# A nanobody against a Rap1a immunity domain protein

An aspartate on one of the target's helices faces the backbone of the nanobody's CDR3 loop, with a tyrosine and a methionine about a turn away. The target is a Rap1a immunity protein domain-containing protein from unclassified Hydrogenophilales, and the sequence may be just one domain of it.

Target: MNIIKKTIAAIVIAAASMPTQAEFVTGNQLANDLRERAKYETGNGGLTYGAISSSGFISGVADFANDGKHVCFPEATTSGQVNAVVTKYVLDNPQDWNESAVDLVYMAIREAFPCKKKGAK

Starting nanobody: QVQLVETGGGLVQPGGSLKLSCAASGSTRFLGVRGWYRQAPGKQRELVATMYGDDPANSEDSVKGRFTISRDNAKNTVYLQMNSLKPEDTAVYYCNARPLFSRDQQYWGQGTQVTVSS

Structures and binding changes all come from a model's predictions, not from measurement. Numbering runs sequentially along each chain rather than following an antibody scheme. Each candidate makes one substitution in the running best, initially the starting nanobody.

## CDR3 and CDR2 along the helical face

Binder L100, in CDR3, packs against target Y106 and hydrogen-bonds through its backbone to that aspartate, D103. How would you characterise the impact of L100M on the bound state?

Prediction: The bound state is essentially unaltered, and leucine stays. Methionine makes the same contacts, as suits a similarly sized hydrophobic side chain.

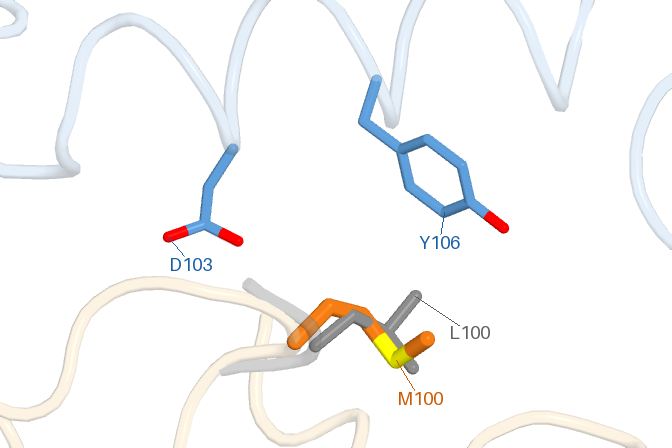
L100M beside target D103 and Y106, with the old binder laid onto the new pose, the old side chain gray, the new one orange and target residues blue. Here and below, any dashes link polar atoms that lie close in one sampled model; the text follows the consensus of the predictions, so the two can differ.

Binder Q105, in CDR3, hydrogen-bonds to the backbone of target N98. Would the Q105E variant bind the target less well than the running best?

Prediction: Yes, less well, so it is set aside. No reliable pose emerges, but a negative charge near target E99 is plausibly repelled.

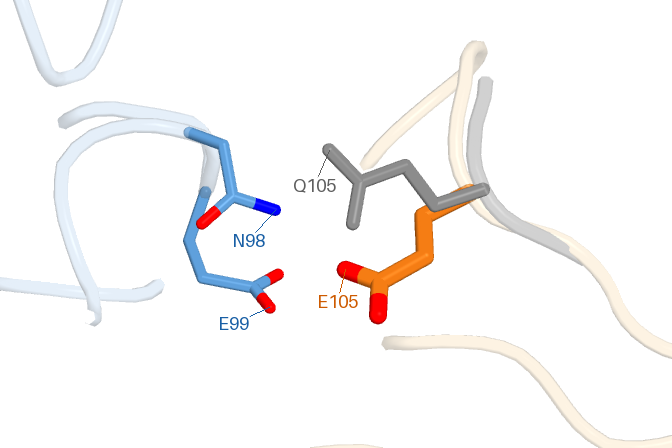
Q105E near target N98 and E99, with the variant laid onto the earlier design's pose.

Binder D55, in CDR2, forms a salt bridge with target K69 and a hydrogen bond with H70. Would D55V leave the binder binding any differently from the running best?

Prediction: Yes, far more weakly, and aspartate stays. The model cannot place this variant with confidence. Valine offers neither charge nor hydrogen bonding, which probably suits this polar target loop poorly.

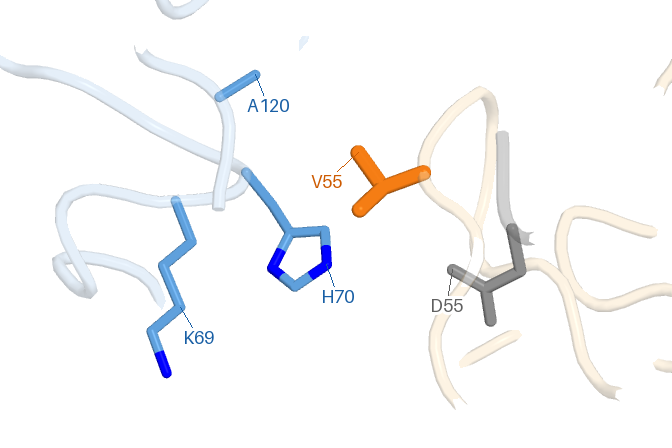
D55V with target K69, H70 and A120.

Next door, binder D54 forms a salt bridge with target R110. Does binding survive D54E intact?

Prediction: Yes, intact, though with no gain to carry forward. Glutamate keeps the salt bridge, so the extra length seems easily accommodated.

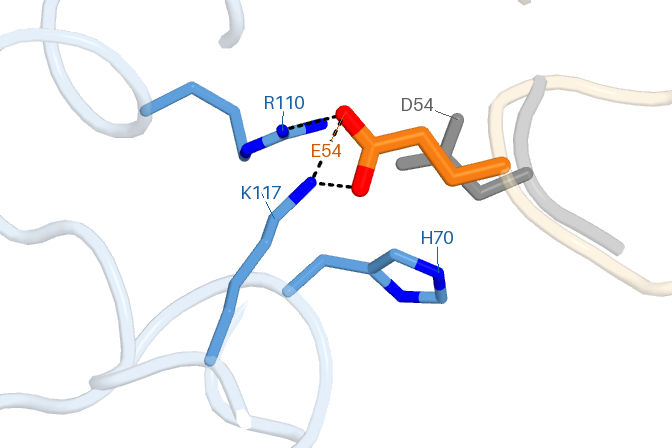
D54E with target H70, R110 and K117.

Binder P99, in CDR3, only grazes target E99 and D103. Is binding to the target enhanced by P99F?

Prediction: No, it is greatly diminished, and proline stays. With no dependable pose, the cause is uncertain. Proline may hold CDR3 in shape, or a large ring may not fit here.

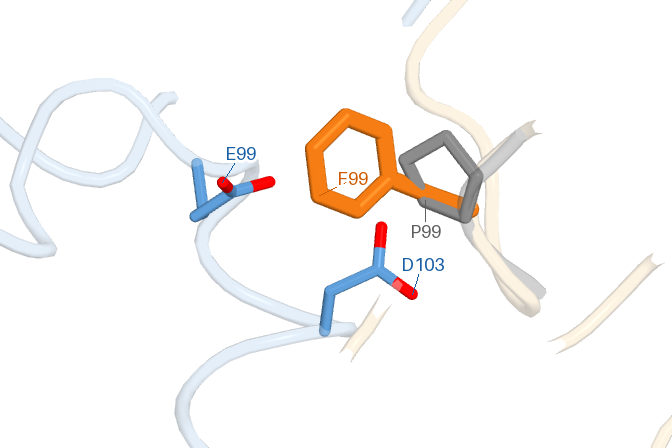
P99F near target E99 and D103, with the variant laid onto the earlier design's pose.

Binder L100 still rests on target Y106, with its backbone bonded to D103. How would you characterise the impact of L100F on the bound state?

Prediction: The bound state is stabilised, and this candidate becomes the running best. The ring packs against target Y106, M107 and R110, probably covering more of the helix than leucine or methionine can. Its backbone bond to D103 is absent from this pose. Elsewhere, binder R29 gains a hydrogen bond to target N93, binder Y52 settles against target H70, and binder D54 loses its salt bridge.

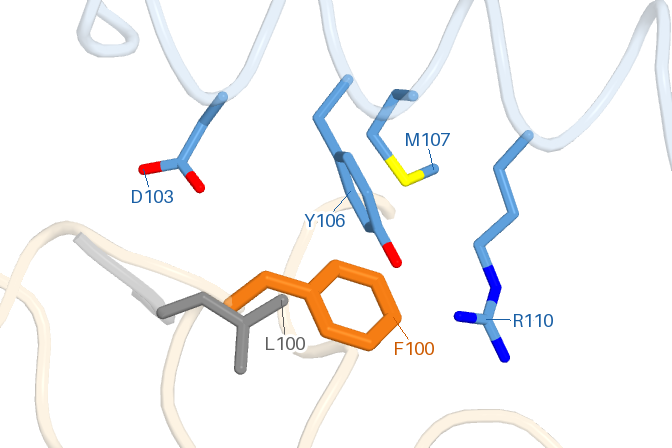
L100F with target D103, Y106, M107 and R110.

## The CDR3 tip and the loops around the site

Binder S102 hydrogen-bonds to target D103 through its backbone. Would the S102K variant bind less well than the running best?

Prediction: No, it would bind better, and it joins L100F in the running best. Lysine keeps the backbone bond, packs against target E23 and S100, and hydrogen-bonds to the backbone of target Q21. Binder F101 also gains a backbone bond to Q21, while binder R29 loses its bond to N93. The long, positive side chain likely helps tie CDR3 to this target loop and its acidic surroundings.

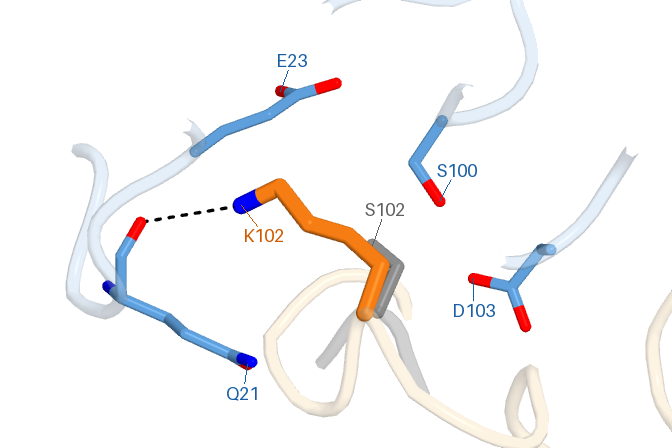
S102K with target Q21, E23, S100 and D103.

Binder R103 makes a backbone hydrogen bond to target Q21. Would R103D leave the binder binding any differently?

Prediction: Yes, far more weakly, so arginine stays. Aspartate hardly reaches Q21, binder F101 loses its own bond there, and binder F100 comes off target M107. Reversing the charge near an acidic surface may displace the whole CDR3 tip.

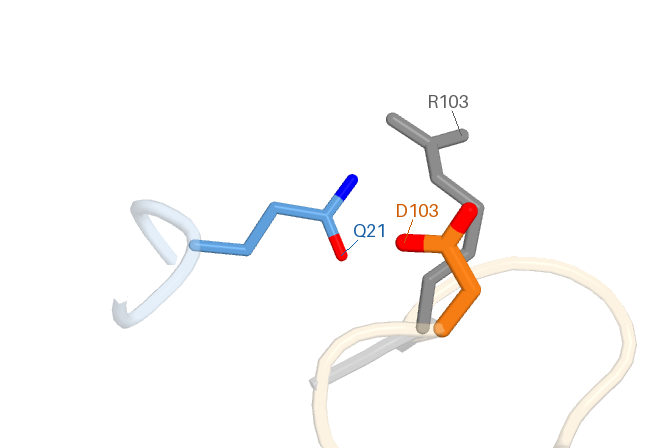
R103D beside target Q21.

Binder D104 now packs against target T20 and Q21 and hydrogen-bonds to the Q21 backbone. Does binding survive D104Y intact?

Prediction: No, it weakens, and the candidate is dropped. Tyrosine retains only the packing on Q21, and binder K102 loses its bond to that residue's backbone. The ring may be too bulky for this close approach.

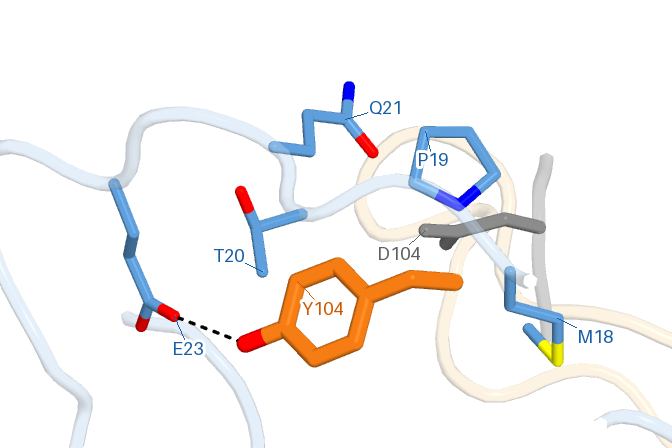
D104Y along target M18 to Q21 and E23.

In the running best, binder D55 still hydrogen-bonds to target H70 but no longer pairs with K69. Is binding enhanced by D55E?

Prediction: No, it is essentially unaltered, and aspartate stays. Glutamate only brushes K69 and H70. Set beside the valine result, this suggests that an acidic or polar character matters more here than the exact bond.

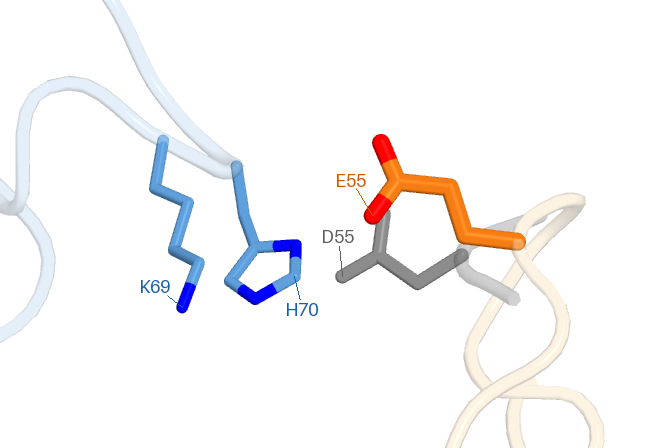
D55E with target K69 and H70.

Binder D104 lies against target T20 and Q21, bonded to the latter's backbone. How would you characterise the impact of D104H on the bound state?

Prediction: The bound state is destabilised, so histidine is not adopted. It merely packs on Q21. Binder K102 and R103 both lose their bonds to Q21, and K102 leaves target E23. As with tyrosine, a ring seems to unsettle its neighbours.

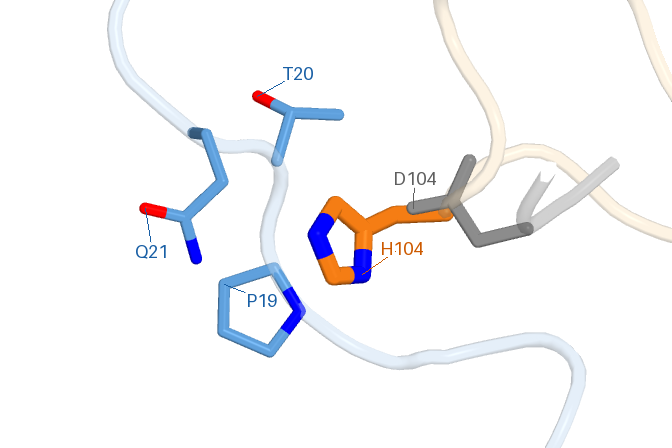
D104H with target P19, T20 and Q21.

## CDR1 and CDR3 over the helices

Binder R29, in CDR1, hydrogen-bonds to target Y89 and forms a salt bridge with D96. Would the R29Y variant bind less well than the running best?

Prediction: Yes, far less well, and arginine stays. Tyrosine packs on target Y89, M107 and E111 and bonds to the M107 backbone, but binder F30 loses its packing on target Y89, D103 and L104. New contacts from binder S27, P99 and Q105 apparently cannot offset the missing salt bridge and the disturbance to F30.

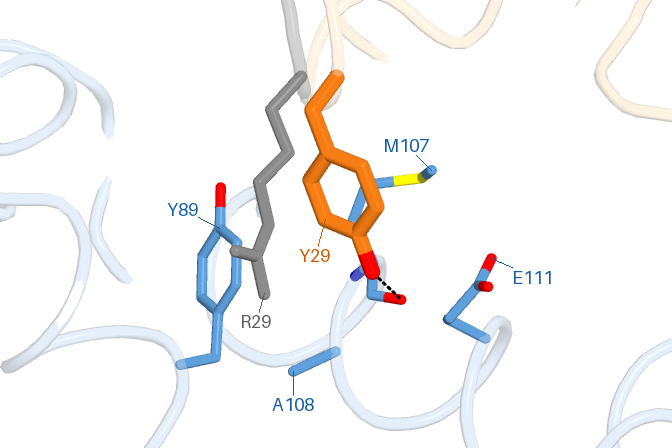
R29Y with target Y89, M107, A108 and E111, with the old binder laid onto the new pose.

Binder F100 covers target Y106, M107 and R110, and in the running best its backbone bonds to target D103. Would F100D leave the binder binding any differently?

Prediction: Yes, more weakly, so the ring stays. Aspartate keeps the backbone bond and the Y106 contact and forms a salt bridge with R110. However, it gives up M107 and puts a negative charge near D103, which probably outweighs the new pairing.

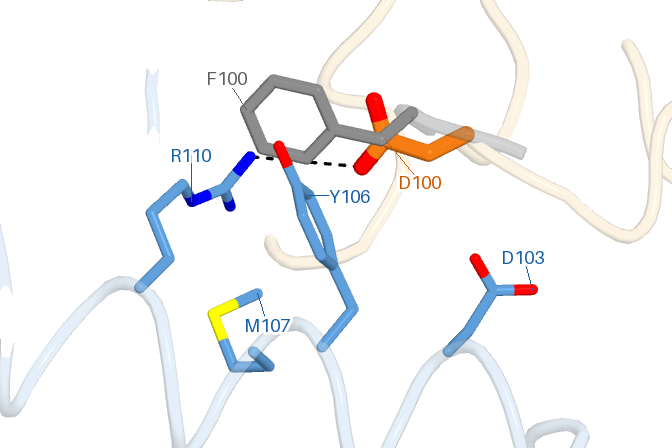
F100D with target D103, Y106, M107 and R110.

Lysine would put the opposite charge where binder F100 meets target Y106, M107 and R110. Does binding survive F100K intact?

Prediction: No, it weakens sharply, and the candidate is dropped. Lysine finds no stable contact, and binder F30 loses its packing on target Y89. Repulsion from R110, on top of the lost hydrophobic cover, could explain why it fares worse than aspartate.

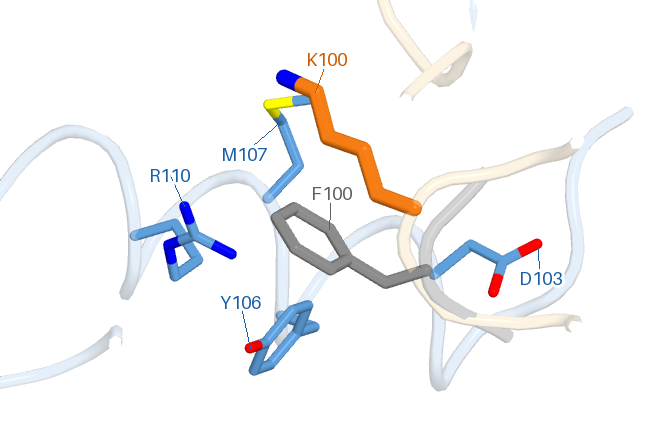
F100K with target D103, Y106, M107 and R110.

Binder Q105 has no lasting contact with the target in the running best. Is binding enhanced by Q105R?

Prediction: Yes, enhanced, and Q105R joins L100F and S102K in the running best. Arginine lies against target E99 and forms a salt bridge with it. Charge complementarity would explain both this gain and the earlier loss with glutamate.

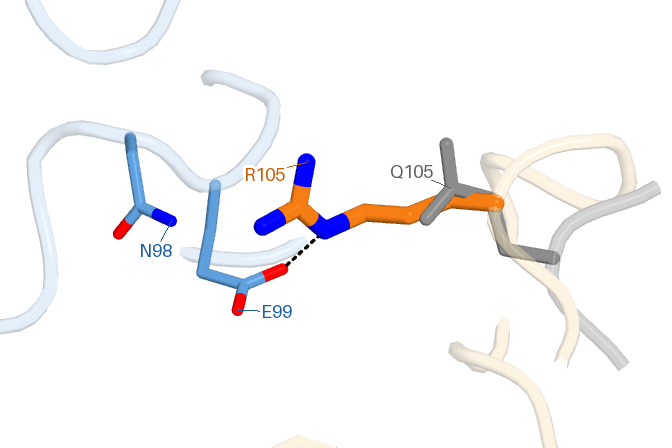
Q105R with target N98 and E99.

Binder F30, in CDR1, nestles among target D96, E99, D103, L104 and M107. How would you characterise the impact of F30E on the bound state?

Prediction: The bound state is strongly destabilised, and phenylalanine stays. Glutamate touches much of the same surface and hydrogen-bonds to target Y89, but sits close to the like-charged D96. Binder S27, R29 and P99 gain contacts, while binder Y52 loses its packing on target H70. An acid is probably costly in a hollow with a hydrophobic floor and an acidic rim.

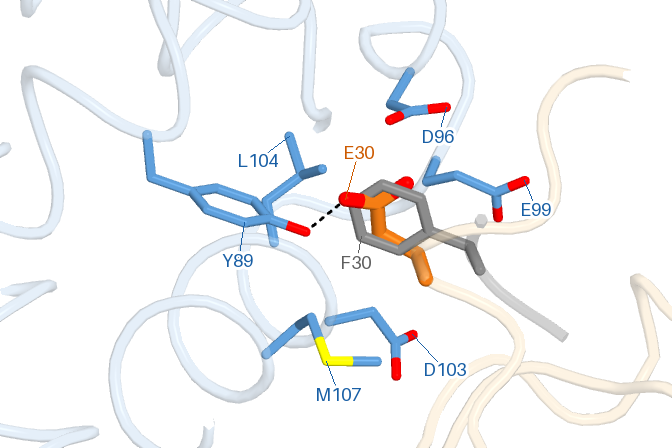
F30E with target Y89, D96, E99, D103, L104 and M107.

## Around target Y106 and Q21

Binder Y52, in CDR2, packs against target H70 and hydrogen-bonds to target Y106. Would the Y52T variant bind less well than the running best?

Prediction: No, about as well, and the running best is unchanged. Threonine makes no persistent contact, which suggests that the tyrosine's interactions contribute little.

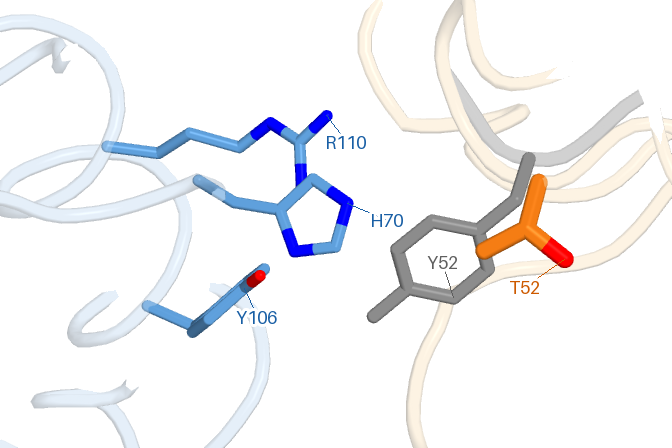
Y52T with target H70, Y106 and R110.

Binder D104 still packs on target T20 and Q21 and bonds to the Q21 backbone. Would D104E leave the binder binding any differently?

Prediction: Yes, far more weakly, so aspartate stays. Glutamate keeps the packing and bond at Q21 but leaves T20, and binder K102 loses its bond to Q21, as it does with tyrosine and histidine. A short side chain seems necessary, though the contacts do not explain why this loss is so large.

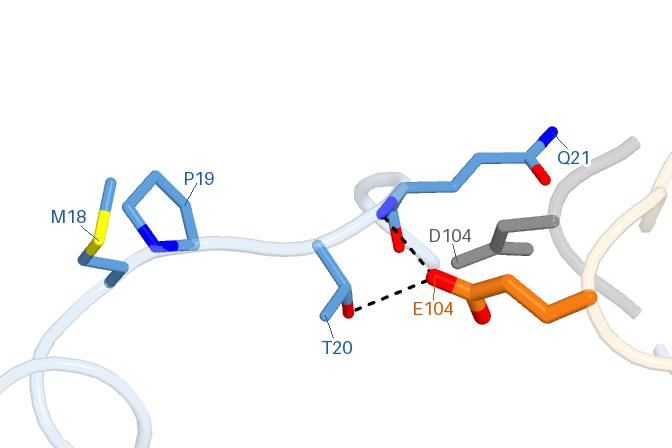
D104E along target M18, P19, T20 and Q21.

Binder F101 packs against target F64, V102, D103 and Y106, with backbone bonds to Q21 and D103. Does binding survive F101Y intact?

Prediction: Yes, intact, but without a gain, so phenylalanine stays. Tyrosine keeps the backbone bonds and packs only on V102. Those bonds may matter more than the ring's precise fit.

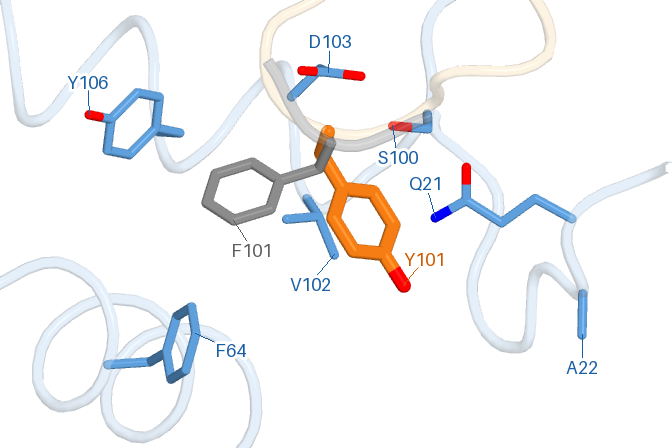
F101Y with target Q21, F64, V102, D103 and Y106.

## The whole interface

The overall best design carries L100F, S102K and Q105R. It is predicted to bind far better than the starting nanobody, with moderate confidence in the modelled interface.

Final nanobody: QVQLVETGGGLVQPGGSLKLSCAASGSTRFLGVRGWYRQAPGKQRELVATMYGDDPANSEDSVKGRFTISRDNAKNTVYLQMNSLKPEDTAVYYCNARPFFKRDRQYWGQGTQVTVSS

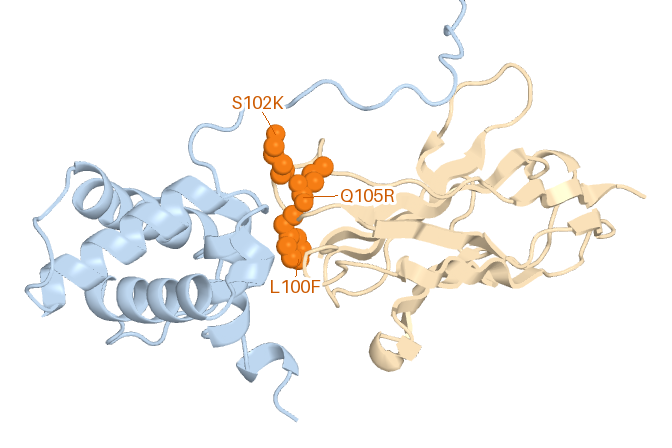
The final complex, with the target pale blue, the binder pale orange and the side chains that differ from the start as orange spheres.

The predictions favor a binder that covers the target's hydrophobic patches with aromatic rings and meets its acids with positive charge. Phenylalanine suits binder position 30, against target L104 and M107, and position 100, across target Y106, M107 and R110. Position 101 takes phenylalanine or tyrosine, while the backbone of positions 100 to 102 bonds to target D103.

Around this core, the favored binder residues are R29 for target D96, K102 near target Q21 and E23, R103 beside Q21, and R105 for target E99. Binder D104 fits the Q21 loop better than any larger replacement tried, and binder P99 is best kept. CDR2 is more forgiving: position 52 accepts threonine, and positions 54 and 55 accept either acid.

The predictions argue against acids at binder positions 30, 103 and 105, either charge at 100, bulk at 99 or 104, tyrosine at 29 and valine at 55. They also disfavor substitutions that make new contacts while dislodging a neighbour's.